Researcher: The target is a DUF2187 domain-containing protein from Enterococcus: MKKEIILGQKYEVKPERFHRNMVGTAEKITNGGIIFRVESCELCDRETADAHNREITADYADVKQMVGETYFFS

The starting binder is an antibody Fv, numbered sequentially along each chain: VH: QITLKESGPTLVKPTQTLTLTCTFSGFSLSEINVGVSWIRQPPGKALEWLALIFSADHKRNNPSLKSRLTVTKDTSKNQVVLTMTNMDPVDTATYYCARFDQITMTLYWGQGTLVTVSS VL: DIQMTQSPSSLSTSVGDRVTITCRASQGINNDVAWYQQKPGKAPKLLIYEASKLQSGVASRFSGSGSGTDFTFTISSLQPEDVATYFCQQAKSMKITFGQGTKLEIK

Predicted structure:
Amino acid sequence: MKKEIILGQKYEVKPERFHRNMVGTAEKITNGGIIFRVESCELCDRETADAHNREITADYADVKQMVGETYFFS
Amino acid sequence: QITLKESGPTLVKPTQTLTLTCTFSGFSLSEINVGVSWIRQPPGKALEWLALIFSADHKRNNPSLKSRLTVTKDTSKNQVVLTMTNMDPVDTATYYCARFDQITMTLYWGQGTLVTVSS
Amino acid sequence: DIQMTQSPSSLSTSVGDRVTITCRASQGINNDVAWYQQKPGKAPKLLIYEASKLQSGVASRFSGSGSGTDFTFTISSLQPEDVATYFCQQAKSMKITFGQGTKLEIK
Repeated sequence: MKKEIILGQKYEVKPERFHRNMVGTAEKITNGGIIFRVESCELCDRETADAHNREITADYADVKQMVGETYFFS
Repeated sequence: QITLKESGPTLVKPTQTLTLTCTFSGFSLSEINVGVSWIRQPPGKALEWLALIFSADHKRNNPSLKSRLTVTKDTSKNQVVLTMTNMDPVDTATYYCARFDQITMTLYWGQGTLVTVSS
Repeated sequence: DIQMTQSPSSLSTSVGDRVTITCRASQGINNDVAWYQQKPGKAPKLLIYEASKLQSGVASRFSGSGSGTDFTFTISSLQPEDVATYFCQQAKSMKITFGQGTKLEIK
């Protein structure tokens, strides 16, 4: 079941191209998936993140959860 | 075909609470990536965004007005309700509700309703 | 918050002329700009979205361009029915802001 993704919110995401989960801000929803700005990622994924100018596309299934109380939210 | 219509009082006295209802058709707030926004326009002035609400009850209020605004929805009735407390003559404006498309970041507007605040 | 600064505030020109209106965003917003037409006493109508895409049913004389922070809206050949106020809009992070509008008249 698809979660509703709200642009501007931060999510824990496991992109196909990454080895581990990352934290990203949802920037845009497209037909090809959701574009996230990489806020933080594991060291093993840093080179991949940098190669994409810290912007990565993920599917709805790759989105794990909204990142919680430390980010002050609606 | 998408339509939205704003309804409620057209005259409100200072300090009173305004309640406006947006009734819409042609889409549902059970759909993801679709929201309803409230926007106002004082006569002869620029548009001011008030609030936005989505299907999962995620809300955004204009922070300059946050303490005065409440937005609720009734998805089964295709309605969104705006409540704005402590009205003042400076709040006189045409109030619009609009369908917001999160994919294109665009608005589809209702016809608007003029609300005049005076004693 | 992202401010949209629109120029000019008003414009008076002749039928058949090319009209250019600009918006500048205070931060980068990629191509996520919409342009609206609002006639007196009426609700705004979407003309252009994603900076350059023409909304279905909108005349081809309307166009848009730009990315990042600088955006341009153009009417290639002004028609009498184009008398209106035009404004830009952005919605990054679900906070919507509008340009202050450009009132377009025919002299």

What does the site look like?

Modeller: It centres on the target's loop from Lys2 to Leu7, with strand residues Lys28 and Ile29 alongside. Heavy-chain Ile32 in CDR-H1 rests against target Lys2 and Glu4, while CDR-H2 hydrogen-bonds to Glu4 and covers Ile6. In CDR-H3, heavy-chain Gln102 hydrogen-bonds to the backbone of target Ile5 and Leu7. Light-chain Asp32 forms a salt bridge with target Lys28. All structures and outcomes here come from computational prediction, not measurement.

Researcher: The first trial is heavy-chain Ser55→Lys. Is it worth making?

Modeller: Probably, yes. A gain in binding is predicted. Serine at this CDR-H2 position hydrogen-bonds to target Glu4; with lysine there is a backbone hydrogen bond and packing against that glutamate. A positive side chain plausibly suits the acidic neighbour, though no salt bridge appears. This variant becomes the current lead.

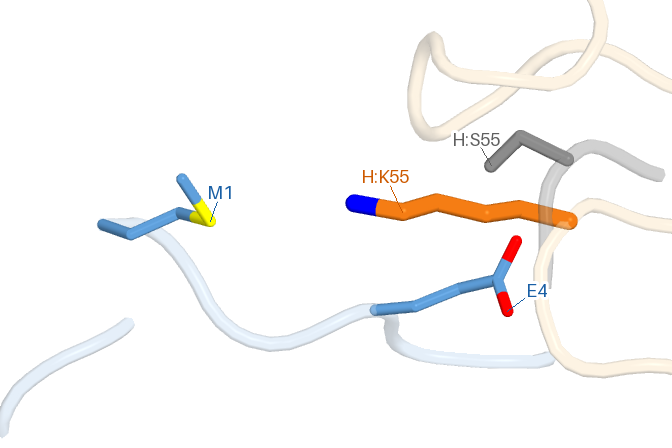
Heavy-chain Ser55→Lys near target Met1 and Glu4, with the old side chain gray, the new one orange and target residues blue. Dashes in these pictures mark polar contacts in a single prediction; a bond that most other predictions lack is treated as absent in the text.

Researcher: How would binding shift with heavy-chain Lys55→Ser + light-chain Lys95→Pro?

Modeller: It is predicted to weaken. Serine hydrogen-bonds to target Glu4 but gives up lysine's packing. Light-chain position 95, in CDR-L3, has no consistent target contact with either residue. Light-chain Lys92 gains a salt bridge to target Glu27, while light-chain Met94 leaves target Leu7. Undoing the earlier gain could explain the loss, but proline's share is unknown.

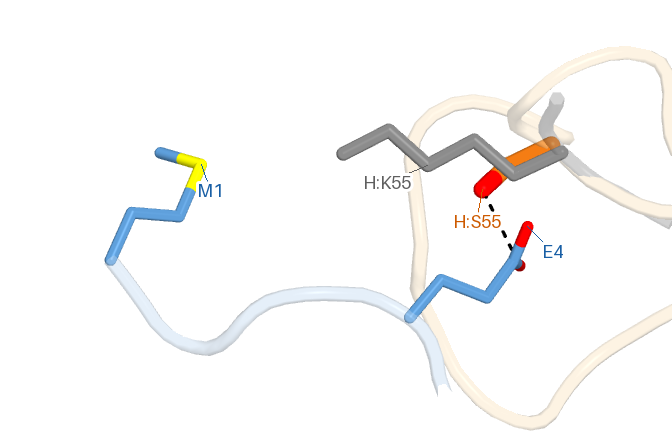
Heavy-chain Lys55→Ser beside target Met1 and Glu4.

Researcher: In what direction, if any, would heavy-chain His58→Phe move binding?

Modeller: Upward, in the prediction. This CDR-H2 histidine hydrogen-bonds to target Glu4 and lies against Ile6 and Met66. Phenylalanine drops the bond, keeps both hydrophobic partners and adds target Gln9, suggesting that a nonpolar ring fits this patch better.

Heavy-chain Arg60 also gains a hydrogen bond to target Gln9, and heavy-chain Met105 and light-chain Met94 reach target Leu7 and Ile6, respectively. The salt bridge to target Lys28 goes, as does heavy-chain Gln102's contact with target Ile29. Phe58 joins Lys55 in the current lead.

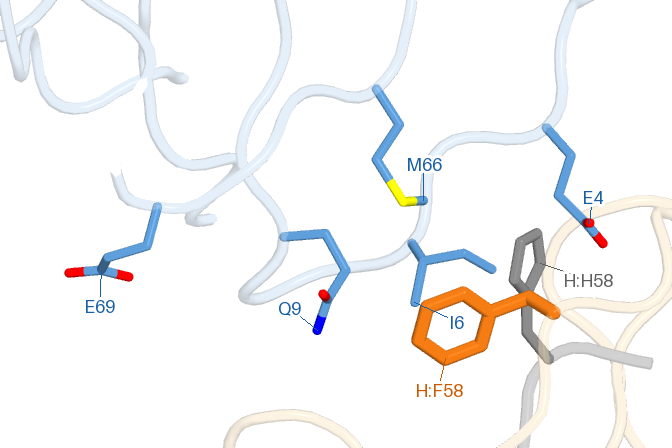
Heavy-chain His58→Phe among target Glu4, Ile6, Gln9, Met66 and Glu69.

Researcher: Is binding stronger or weaker with heavy-chain Lys55→Ile?

Modeller: Much weaker, as modelled. Isoleucine retains the backbone hydrogen bond to target Glu4 and adds packing there, so the contacts don't explain the drop. Losing the positive charge may matter.

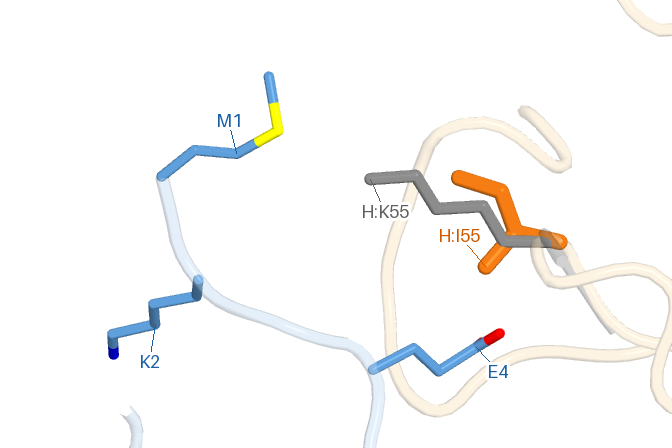
Heavy-chain Lys55→Ile near target Met1, Lys2 and Glu4.

Researcher: Is the heavy-chain Phe54→Val variant predicted to bind more strongly?

Modeller: No, predicted binding is comparable. This CDR-H2 phenylalanine sits against target Ile6, whereas valine meets Glu4. Heavy-chain Asn33 gains a hydrogen bond to target Tyr60 and the bridge to target Lys28 returns. However, some contacts with target Leu7 and Gln9 go, and light-chain Lys92 approaches the like-charged target Arg37. These changes may cancel out, and the current lead stays.

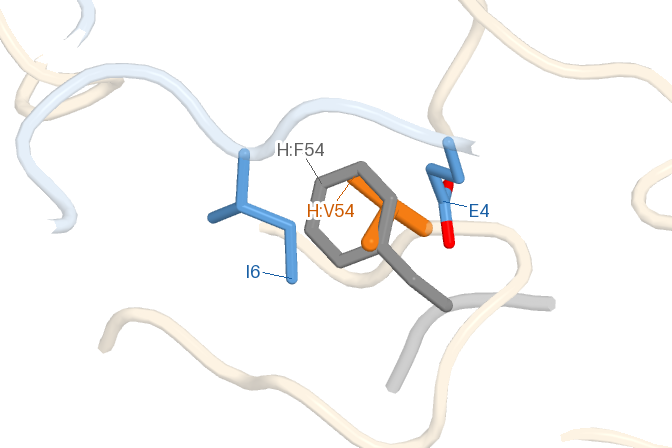
Heavy-chain Phe54→Val beside target Glu4 and Ile6.

Researcher: What about heavy-chain Phe54→Tyr? Is that worthwhile?

Modeller: Probably not; binding is predicted to fall sharply. Tyrosine also trades target Ile6 for Glu4, and heavy-chain Met105 loses target Leu7, while contacts with target Lys28 and Ile29 return. Valine does much the same without penalty, so the contacts leave this unexplained. Perhaps the added hydroxyl is hard to accommodate.

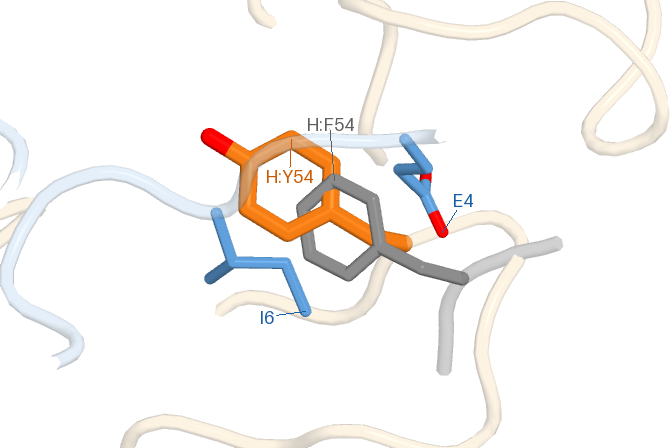
Heavy-chain Phe54→Tyr beside target Glu4 and Ile6.

Researcher: How would binding respond to heavy-chain Phe54→Ile?

Modeller: No real change is expected. Isoleucine likewise meets target Glu4 instead of Ile6, and the binder repositions. Heavy-chain Asn33 reaches target Ile29 and Tyr60, and heavy-chain Arg60 switches from target Gln9 to the Leu7 backbone, while contacts with target Met66 and the Ile5 backbone are lost. Position 54 seems to tolerate hydrocarbon side chains of different sizes. The current lead keeps phenylalanine.

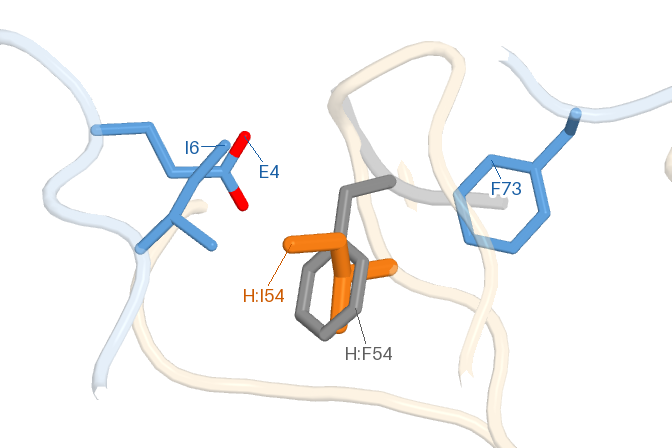
Heavy-chain Phe54→Ile with target Glu4, Ile6 and Phe73.

Researcher: Which way, if either, would heavy-chain Phe54→Met + heavy-chain Phe58→Asn move binding?

Modeller: Steeply downward, by prediction. Methionine leaves target Ile6 and only grazes Glu4. Asparagine keeps target Ile6 but loses Gln9 and Met66. Packing on target Leu7 thins too, despite added contacts with Lys28, Ile29 and Phe73. A small polar residue probably covers the hydrophobic patch poorly, but this trial cannot apportion the loss between the mutations.

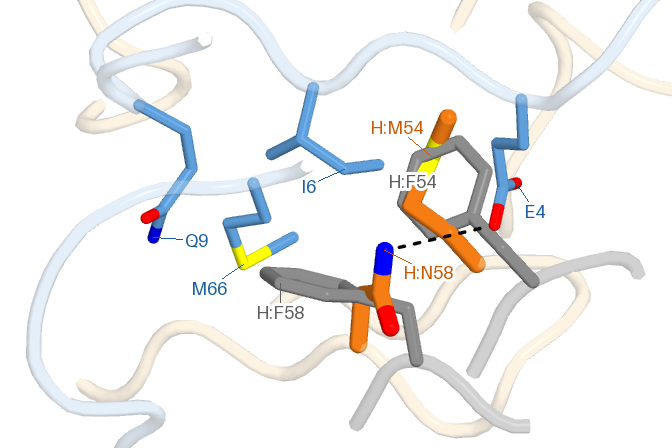
Heavy-chain Phe54→Met + heavy-chain Phe58→Asn with target Glu4, Ile6, Gln9 and Met66.

Researcher: For heavy-chain Lys55→Ser + heavy-chain Ile103→Glu, is the word stronger or weaker?

Modeller: Weaker is the prediction. Serine replaces the backbone hydrogen bond to target Glu4 with one from its side chain. In CDR-H3, glutamate lies against target Ile29 just as isoleucine does. Extra contacts with target Glu4 and Tyr60 appear elsewhere. Removing lysine, putting a charge beside a hydrophobic residue, or both could be responsible.

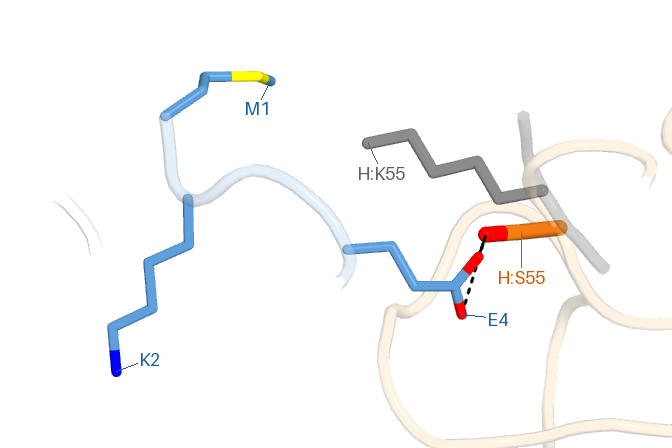
Heavy-chain Lys55→Ser near target Met1, Lys2 and Glu4.

Researcher: Does heavy-chain Gln102→Met + light-chain Ser93→Ala strengthen predicted binding?

Modeller: No, it is predicted to be far weaker. The glutamine hydrogen-bonds to the backbone of target Ile5 and Leu7, while the CDR-L3 serine merely brushes Leu7, Gly8 and Gln9. The variant cannot be placed reliably, so its contacts are unknown. Methionine's side chain cannot replace those bonds, making it the likelier cause, though neither mutation is tested alone.

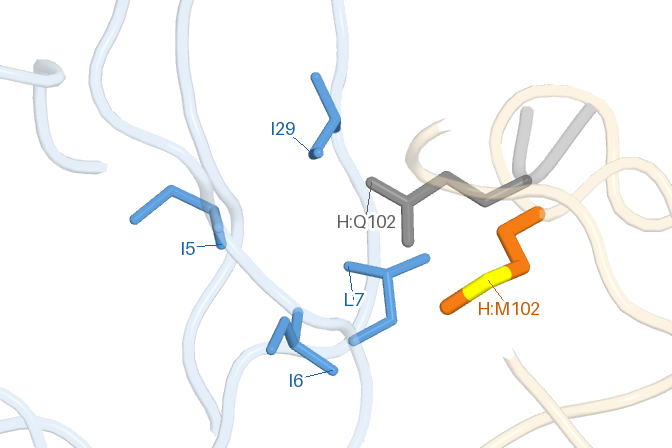
Heavy-chain Gln102→Met with target Ile5, Ile6, Leu7 and Ile29.

Researcher: Would heavy-chain Ile32→Trp be worth adopting?

Modeller: Probably not; a large loss of binding is expected. In the current lead, isoleucine nestles among target Lys2, Glu4 and Tyr60. With tryptophan, no dependable bound arrangement emerges. Its double ring may be too bulky for that space.

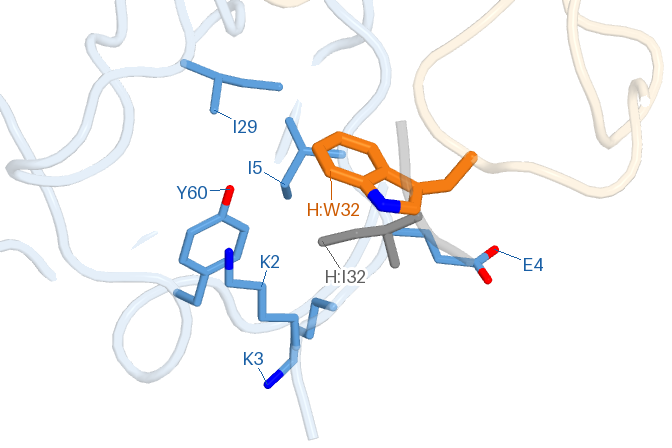
Heavy-chain Ile32→Trp among target residues including Lys2, Glu4 and Tyr60.

Researcher: How would binding change if the binder took on heavy-chain Phe58→Leu?

Modeller: It would weaken, according to the prediction. Leucine holds target Ile6 but misses Gln9 and Met66, and the binder shifts. Contacts with target Lys28 and Ile29 return, while others with Ile6, Leu7 and Gln9 go. Hydrophobicity alone seems insufficient here; the ring's reach and flat face probably count too.

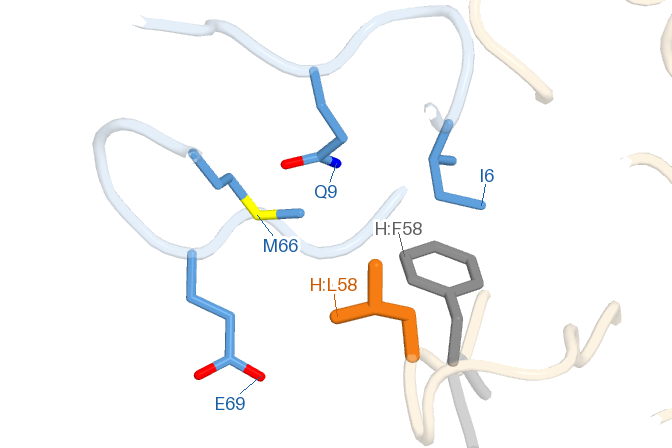
Heavy-chain Phe58→Leu with target Ile6, Gln9, Met66 and Glu69.

Researcher: In what direction would heavy-chain Phe54→Asp + heavy-chain Ala56→Ser take binding, if any?

Modeller: Far downward, as computed. In the current lead, Phe54 covers target Ile6 and Ala56 makes a backbone hydrogen bond to target Glu4. The variant's placement is too uncertain to read contacts from. Aspartate would plausibly suit neither the hydrophobic Ile6 nor the acidic Glu4, but serine may contribute.

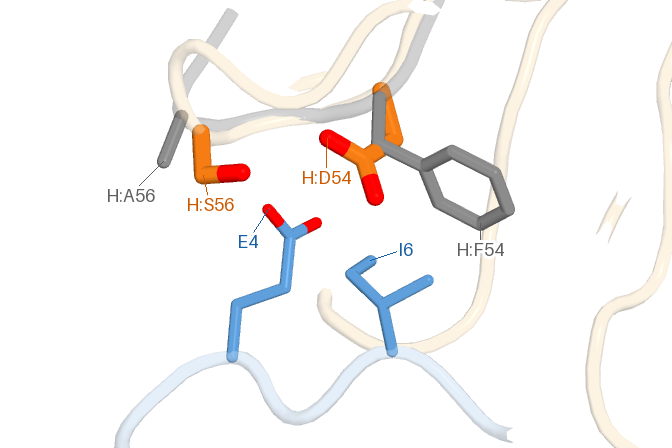
Heavy-chain Phe54→Asp + heavy-chain Ala56→Ser, overlaid on the earlier design's pose, with target Glu4 and Ile6.

Researcher: And heavy-chain Lys55→Trp: stronger or weaker?

Modeller: Predicted binding is much weaker. Tryptophan presses against target Glu4 and Ile6, and heavy-chain Ala56 adds packing on Glu4, but position 55 loses its backbone hydrogen bond and its charge. As with isoleucine, hydrophobic bulk appears a poor substitute for lysine.

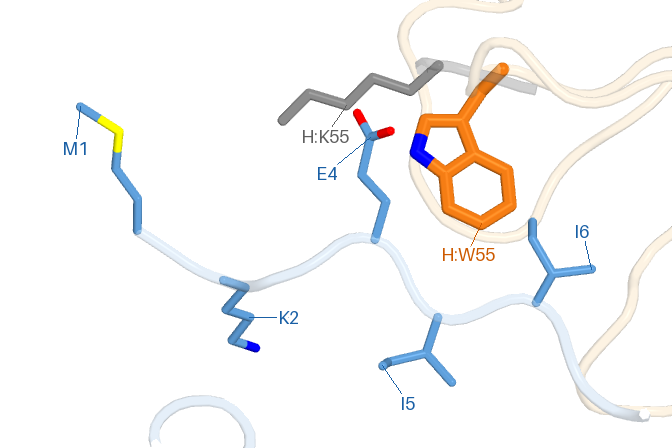
Heavy-chain Lys55→Trp near target Met1, Lys2, Glu4, Ile5 and Ile6.

Researcher: Is heavy-chain Met105→Leu + light-chain Met94→Gly predicted to bind more strongly?

Modeller: Yes, the prediction is stronger binding. The CDR-H3 methionine contacts target Leu7, and the CDR-L3 methionine contacts Ile6 and Leu7; their replacements only skim Leu7. Heavy-chain Arg60 moves its hydrogen bond from target Gln9 to the Leu7 backbone, heavy-chain Gln102 regains target Ile29, and light-chain Asp32 again bridges to target Lys28. Trimming these flexible side chains may let their neighbours settle better, though neither mutation can be credited alone. Both enter the current lead.

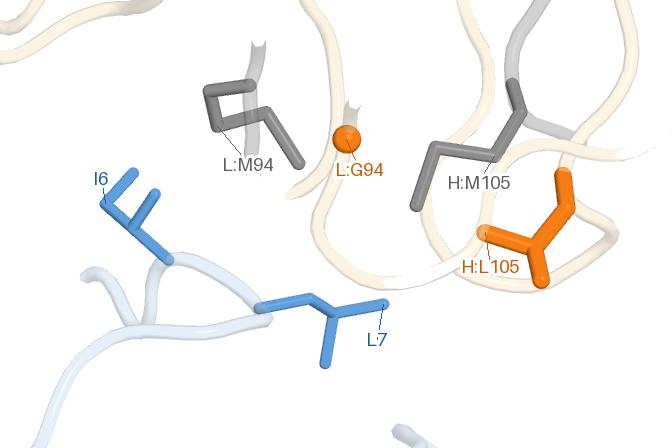
Heavy-chain Met105→Leu + light-chain Met94→Gly beside target Ile6 and Leu7.

Researcher: Is heavy-chain Asn33→Tyr worth making?

Modeller: Probably not; binding is predicted to drop greatly. This CDR-H1 asparagine hydrogen-bonds to target Tyr60, and the tyrosine variant has no trustworthy placement. The larger ring may disrupt that bond or crowd the loop.

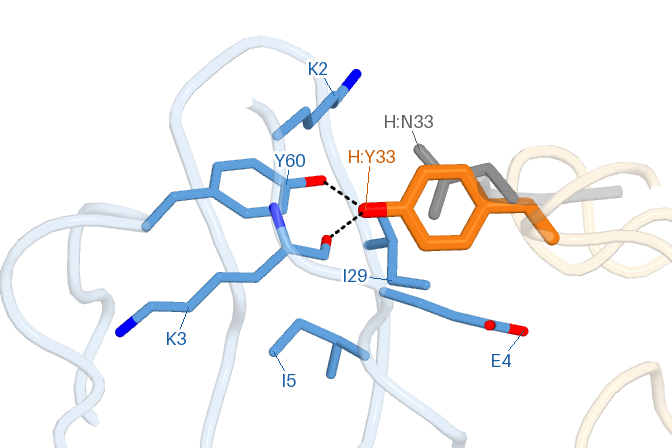
Heavy-chain Asn33→Tyr among target residues including Glu4, Ile29 and Tyr60.

Researcher: Which design comes out best overall?

Modeller: The one carrying heavy-chain Ser55→Lys + heavy-chain His58→Phe + heavy-chain Met105→Leu + light-chain Met94→Gly. Its predicted binding is far better than the starting design's, with moderate confidence in the modelled interface.

Its sequence is: VH: QITLKESGPTLVKPTQTLTLTCTFSGFSLSEINVGVSWIRQPPGKALEWLALIFKADFKRNNPSLKSRLTVTKDTSKNQVVLTMTNMDPVDTATYYCARFDQITLTLYWGQGTLVTVSS VL: DIQMTQSPSSLSTSVGDRVTITCRASQGINNDVAWYQQKPGKAPKLLIYEASKLQSGVASRFSGSGSGTDFTFTISSLQPEDVATYFCQQAKSGKITFGQGTKLEIK

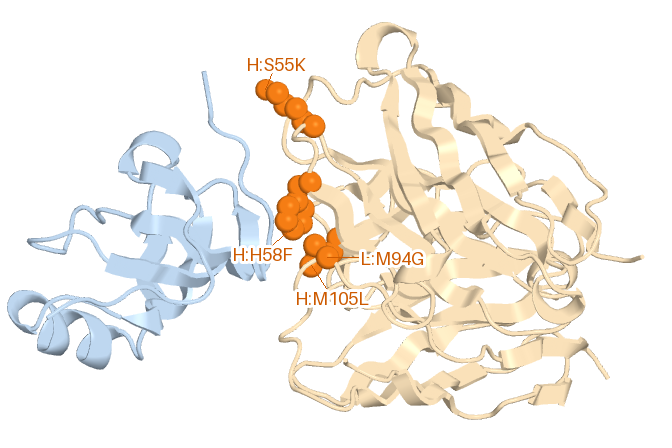
The whole final complex, with the target pale blue, the binder pale orange and side chains that differ from the start as orange spheres.

Researcher: So what does this target want from a binder?

Modeller: The predictions favor a heavy-chain grip on the target's Lys2 to Leu7 loop. On the heavy chain, they prefer lysine at 55 beside target Glu4, and phenylalanine at 58 over target Ile6 and Gln9. Position 54 accepts phenylalanine, valine or isoleucine. They also favor keeping heavy-chain Ile32 and Asn33 against target Tyr60, and probably heavy-chain Gln102 for its bonds to the target backbone.

Heavy-chain Ala56 and Arg60 add hydrogen bonds. Light-chain Asp32 pairs with target Lys28, but that bridge appears in better and worse variants alike, so it is a poor guide. Shorter residues at heavy-chain 105 and light-chain 94 are favored as a pair.

On the heavy chain, the predictions argue against large aromatics at 32 and 33, tyrosine at 54, hydrophobic replacements at 55, and giving up the phenyl ring at 58. Acidic residues at 54 and 103 also look unpromising, though that evidence comes only from paired mutations.